Engineer: The target is a DUF433 domain-containing protein from Acidobacteriota.

Target sequence: MASLDWTQCPAVESVPGKRSGAWVFRDTRTPVSVVFENLEAGATISEVMEWFHLSHEQVTAVLEFAARSLDAPPGMQAPALAVDAHTLR

Starting minibinder: SEREILRRRDEFLRLAREAGPDLAARKRVAQAMAEAMKAYYRSLGGEPDDLAYADAHARAAVTFGQKNPGVSFETVIRRNFDFLLRFARSLQ

All structures and outcomes here are a model's predictions, plausible but unconfirmed by measurement.

The first mutant combines D50W and R59M in binder helix 3. The starting design, our reference, has no reliable pose, so the contacts of Asp50 and Arg59 are unknown. Does the pair disrupt association?

Analyst: Yes, predicted association suffers. The mutant cannot be placed reliably either, so no contact explains why.

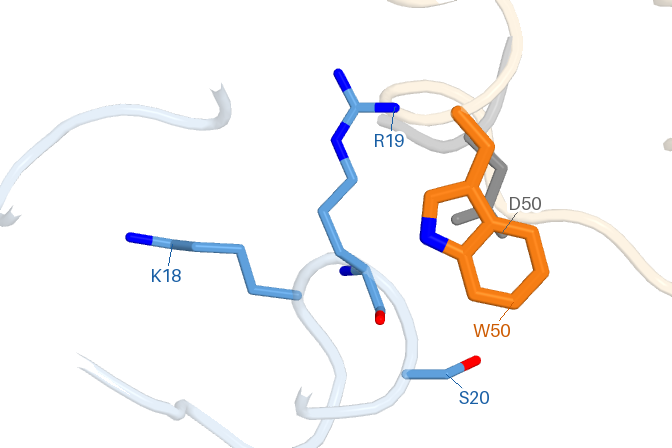
D50W near target Lys18, Arg19 and Ser20, with the old binder laid onto the new pose, the old side chain gray, the new orange and target residues blue. Here and below, any dashes link polar atoms that lie close in one sampled model; the discussion ignores those that don't recur across predictions.

Engineer: N80H replaces binder Asn80 in helix 4, its contacts also unknown. Stronger binder, weaker binder or no change?

Analyst: Essentially no predicted change. The pose remains uncertain, and the reference stays.

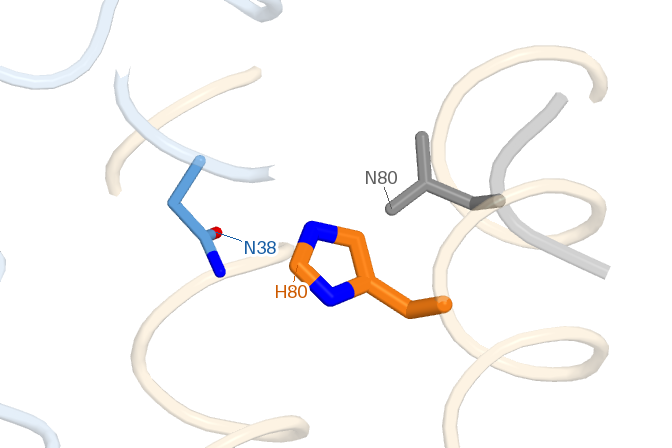
N80H beside target Asn38.

Engineer: L91Y and Q92T alter the end of binder helix 4 and its tail, with no known partners. True or false: this mutant binds less tightly.

Analyst: False; modelled binding is roughly equal. No clear pose emerges, and neither swap is kept.

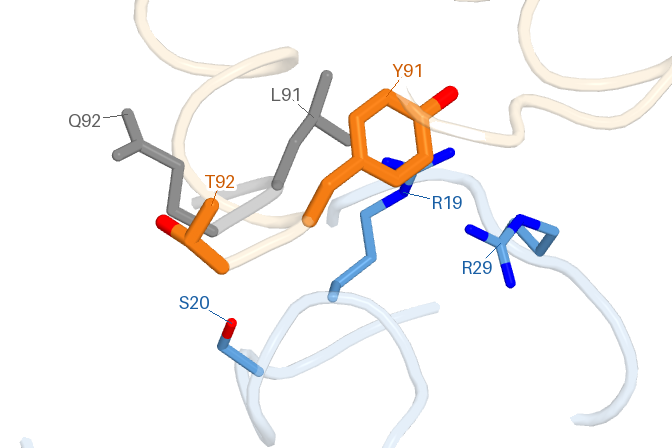
L91Y and Q92T near target Arg19, Ser20 and Arg29.

Engineer: F64L shrinks binder Phe64 in helix 3, whose contacts are unresolved. Which direction does binding move?

Analyst: Neither way appreciably, as computed. With the pose still unsettled, leucine's fit cannot be judged, and the reference stands.

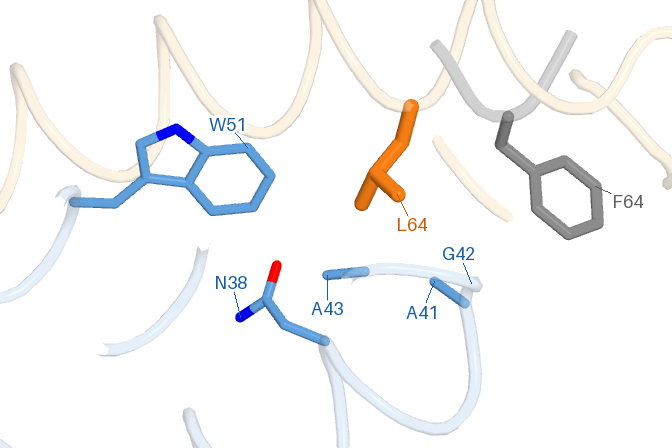
F64L among target Asn38, Ala41, Gly42, Ala43 and Trp51.

Engineer: F83K puts a charge at binder Phe83 in helix 4, again without established contacts. Up, down or flat?

Analyst: Flat, by prediction. The mutant has no dependable pose and is set aside.

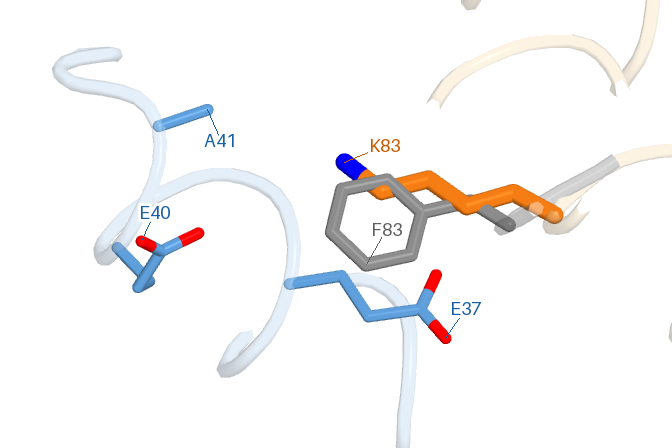
F83K near target Glu37, Glu40 and Ala41.

Engineer: D50Y and A56Y add two rings to binder helix 3, where Asp50 and Ala56 have no assigned partners. Tighter, looser or the same?

Analyst: Looser in the model. Added bulk could be responsible, but the pose is unreliable and neither swap is isolated.

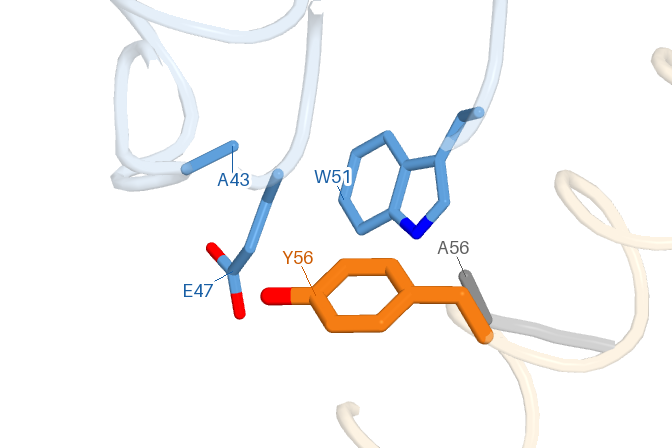
A56Y near target Ala43, Glu47 and Trp51, with the old binder laid onto the new pose.

Engineer: R79H replaces binder Arg79 in helix 4, its partners undetermined. Does that disrupt association?

Analyst: Yes, association is predicted to weaken. Arginine's reach or charge may matter, though there is no trustworthy pose to show it.

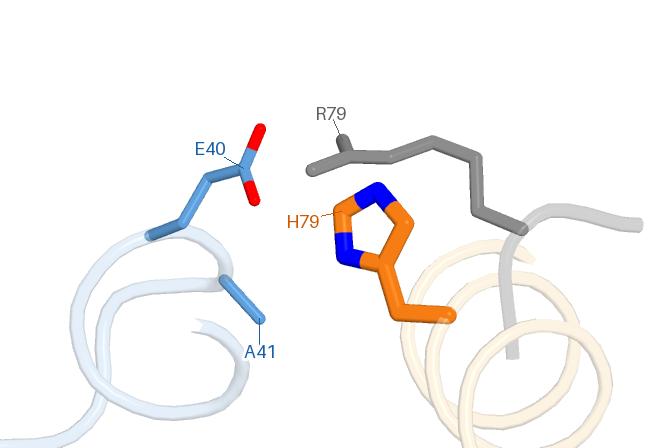
R79H near target Glu40 and Ala41.

Engineer: R79A and L91H change binder Arg79 and Leu91, both in helix 4 and still unplaced against the target. Stronger, weaker or unchanged?

Analyst: A weaker predicted binder, again without a firm pose. That fits a role for Arg79, although L91H may contribute. The start remains the reference.

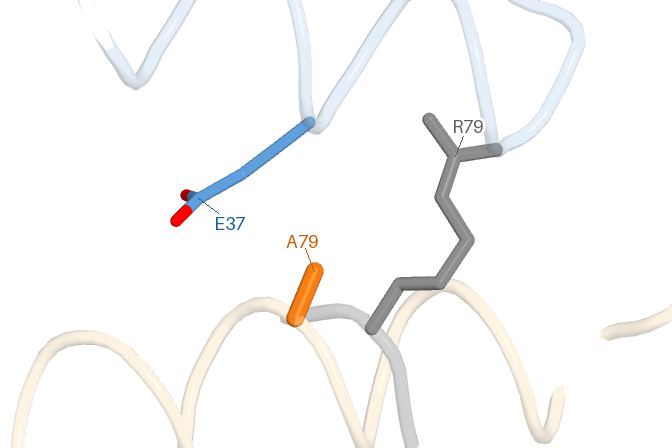
R79A near target Glu37, with the old binder laid onto the new pose.

Engineer: D49E and R59K preserve the charges of binder Asp49 and Arg59 in helix 3, whose contacts are unknown. True or false: this mutant binds less tightly.

Analyst: False; it is predicted to bind far more tightly and becomes the reference. The pose is now well defined. Binder Glu49 rests against target Arg29 and hydrogen-bonds to its backbone, while binder Lys59 lies against target Trp51. Glutamate's extra carbon may supply the needed reach, and lysine may fit the ring better, but their contributions cannot be separated.

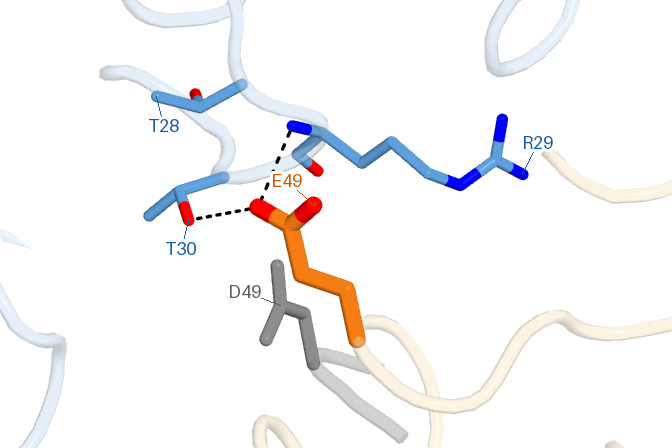
D49E beside target Thr28, Arg29 and Thr30.

Engineer: On this reference, binder Phe64 touches target Ala41. Which direction does F64L move binding?

Analyst: Sharply upward in the prediction, making this the reference. Binder Leu64 meets target Ala41, Ala43 and Trp51, suggesting that leucine nestles where the rigid ring could not. Binder Asp50 also gains contact with target Arg29, and the backbone of binder Phe87 hydrogen-bonds to target Arg19. This swap was neutral earlier, so its benefit probably depends on an already seated helix.

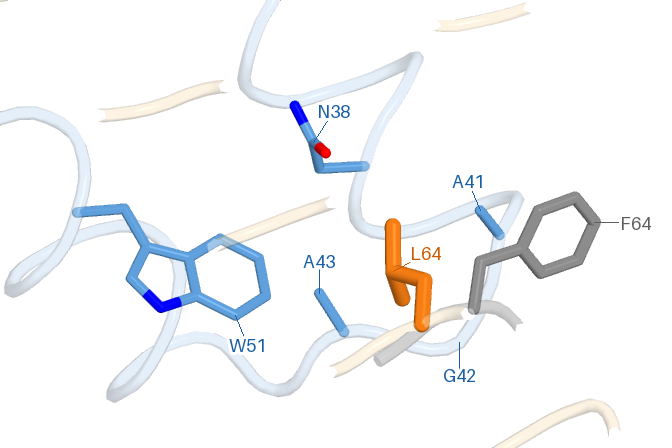
F64L among target Asn38, Ala41, Gly42, Ala43 and Trp51.

Engineer: Take E49N with L64I. Binder Glu49 touches target Thr28 and Arg29, bonding to the latter's backbone, and Leu64 has the contacts just described. Up, down or flat?

Analyst: Down, as modelled. Binder Asn49 has no lasting contact, and Ile64 retains only target Ala41. Binder Lys67 gains contact with target Gly42, but the binder's Phe87 backbone bond disappears. Asparagine may be too short and isoleucine branched too near the backbone; either could explain the decline.

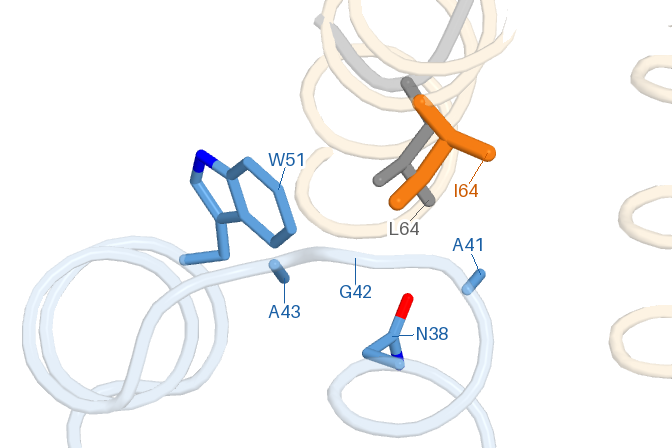
L64I among target Asn38, Ala41, Gly42, Ala43 and Trp51.

Engineer: A56G removes the methyl of binder Ala56, which sits against target Trp51 and Phe52. Your verdict: tighter, looser or the same?

Analyst: Far looser, by prediction. Glycine hardly reaches either ring. Binder Tyr53 picks up target Arg19, but binder Phe87 and Ser90 lose their hydrogen bonds to it, and Phe87 leaves target Pro31. The methyl probably fills a small space, and glycine may also destabilize the helix.

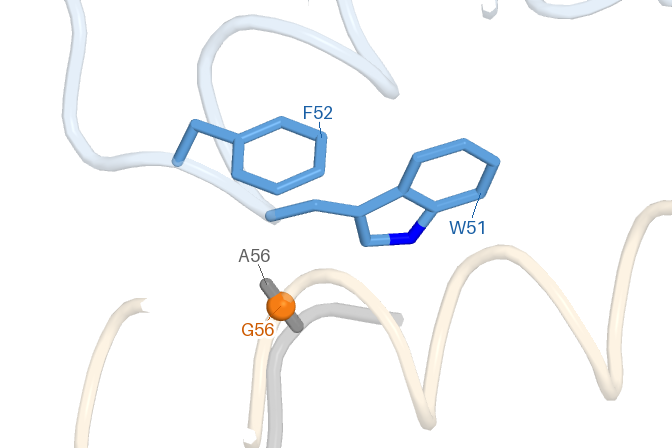
A56G beside target Trp51 and Phe52.

Engineer: Binder Lys67, in helix 3, hydrogen-bonds to the backbone of target Gly42 and forms a salt bridge with target Glu47. Does K67H disrupt association?

Analyst: Yes, severely in the model, and the pose becomes uncertain. Histidine is shorter and mostly uncharged, so it probably cannot sustain those links.

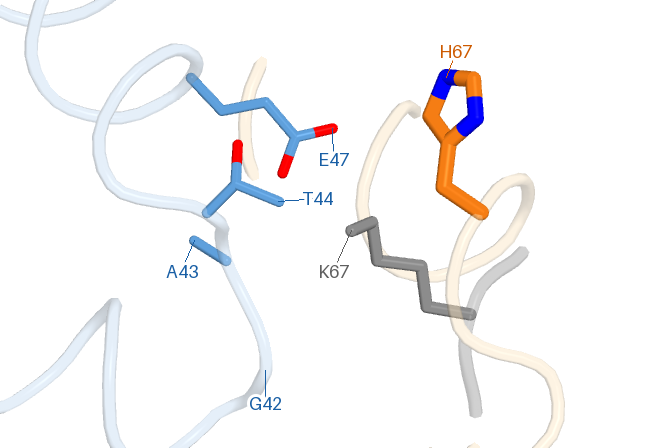
K67H near target Gly42, Ala43, Thr44 and Glu47.

Engineer: K67N offers those same target partners an amide in place of lysine. Stronger, weaker or no change?

Analyst: A much weaker predicted binder. Binder Asn67 makes no persistent contact, and Phe87 loses its backbone bond. Both replacements suggest that this position needs length and positive charge.

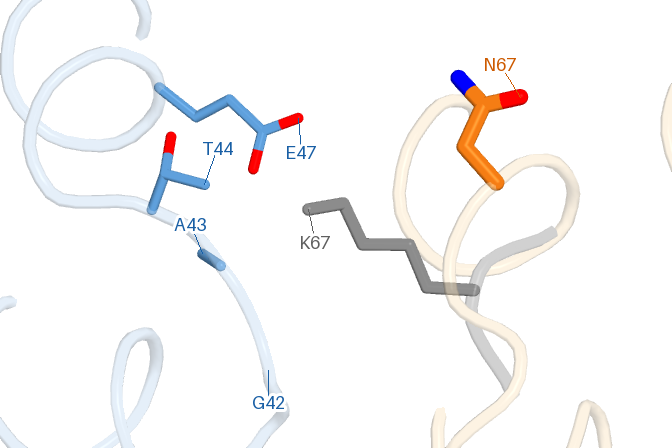
K67N near target Gly42, Ala43, Thr44 and Glu47.

Engineer: Now N80H on the current reference, where binder Asn80 has no stable target contact. True or false: it binds less tightly.

Analyst: False; computed binding is tighter, and this becomes the reference. Binder His80 only grazes target Asn38, and binder Phe87 loses its backbone bond to target Arg19, so the contacts do not explain the gain.

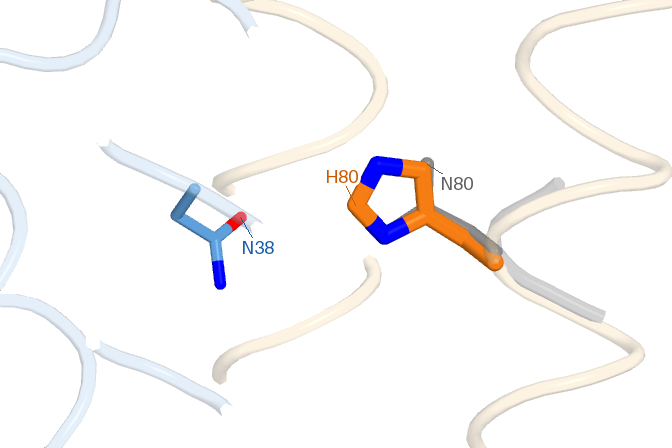
N80H beside target Asn38.

Engineer: Consider D50W with A56Y. Binder Asp50 lies against target Arg29 in a salt bridge, and binder Ala56 meets target Trp51 and Phe52. Which way does binding go?

Analyst: Steeply downward in the prediction, with no reliable pose left. Tryptophan cannot form the salt bridge, and tyrosine may crowd the target's rings, but the blame cannot be divided.

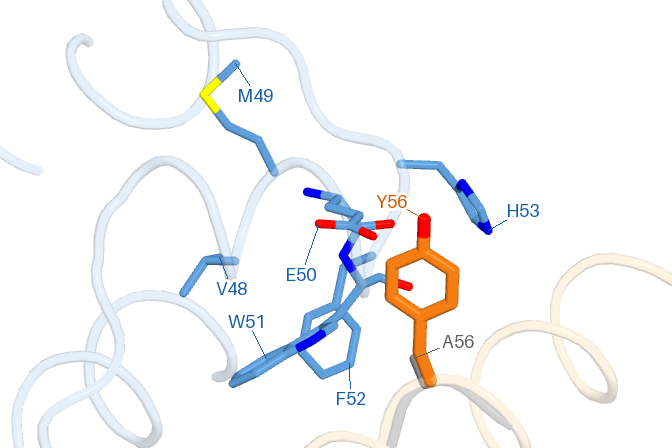
A56Y near target Trp51, Phe52 and their neighbours, with the mutant laid onto the earlier design's pose.

Engineer: L64Q changes binder Leu64, now touching target Ala41, Gly42, Ala43 and Trp51. Up, down or flat?

Analyst: Predicted binding is far down. Glutamine merely brushes target Asn38, Ala41, Ala43 and Trp51. A polar amide probably suits this largely nonpolar patch poorly, while the phenylalanine comparison suggests that shape matters too.

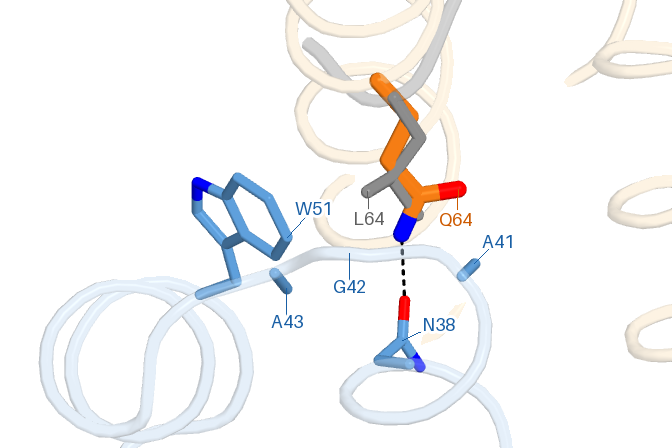
L64Q among target Asn38, Ala41, Gly42, Ala43 and Trp51.

Engineer: F87K replaces binder Phe87 in helix 4, which leans on target Arg19 and Pro31. Tighter, looser or the same?

Analyst: Much looser, as computed. Binder Lys87 instead hydrogen-bonds to the backbone of target Arg29, and binder Phe83 gains target Val34. These apparently cannot replace the ring's packing, and a positive charge near target arginines may add a cost.

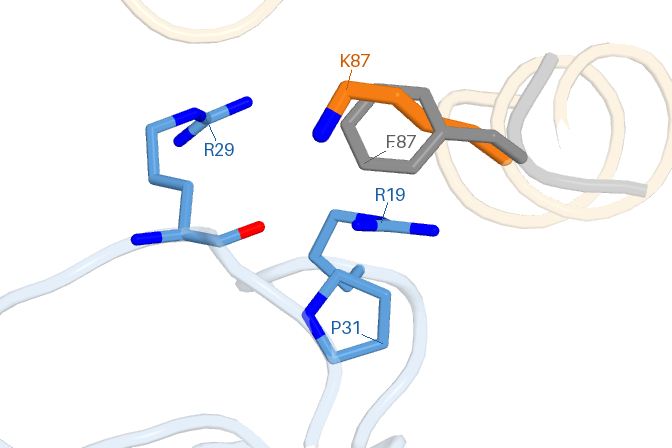
F87K near target Arg19, Arg29 and Pro31.

Engineer: Which design is best overall?

Analyst: The one carrying D49E, R59K, F64L and N80H. It has a confidently modelled interface and is predicted to bind far better than the start.

Its sequence: SEREILRRRDEFLRLAREAGPDLAARKRVAQAMAEAMKAYYRSLGGEPEDLAYADAHAKAAVTLGQKNPGVSFETVIRRHFDFLLRFARSLQ

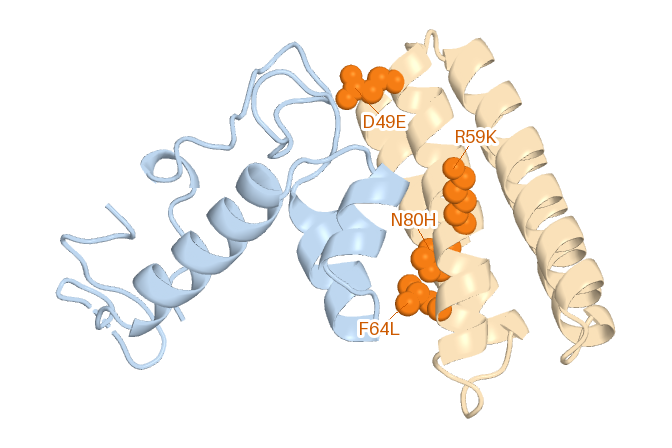
The final complex, with the target pale blue, the binder pale orange and side chains that differ from the start as orange spheres.

Engineer: What does this target want from a binder?

Analyst: The predictions favor close packing of helix 3 around target Trp51 and Phe52, with a small alanine at binder position 56 and leucine at 64. Charged binder residues flank that patch: Lys67 reaches target Gly42 and Glu47, while Glu49 and Asp50 meet target Arg29. Binder Glu49 and Lys59 are favored as a pair.

On binder helix 4, they favor an aromatic ring at 87 and, for unclear reasons, histidine at 80. Binder Arg79 also seems worth keeping: in the final model it forms a salt bridge with target Glu40 and bonds to the backbone of target Glu37.

They disfavor glycine at binder position 56, glutamine or phenylalanine at 64, shorter neutral residues at 67 and lysine at 87. Large rings at 50 and 56, and Asn49 with Ile64, also look unfavorable, though that evidence comes only from paired swaps.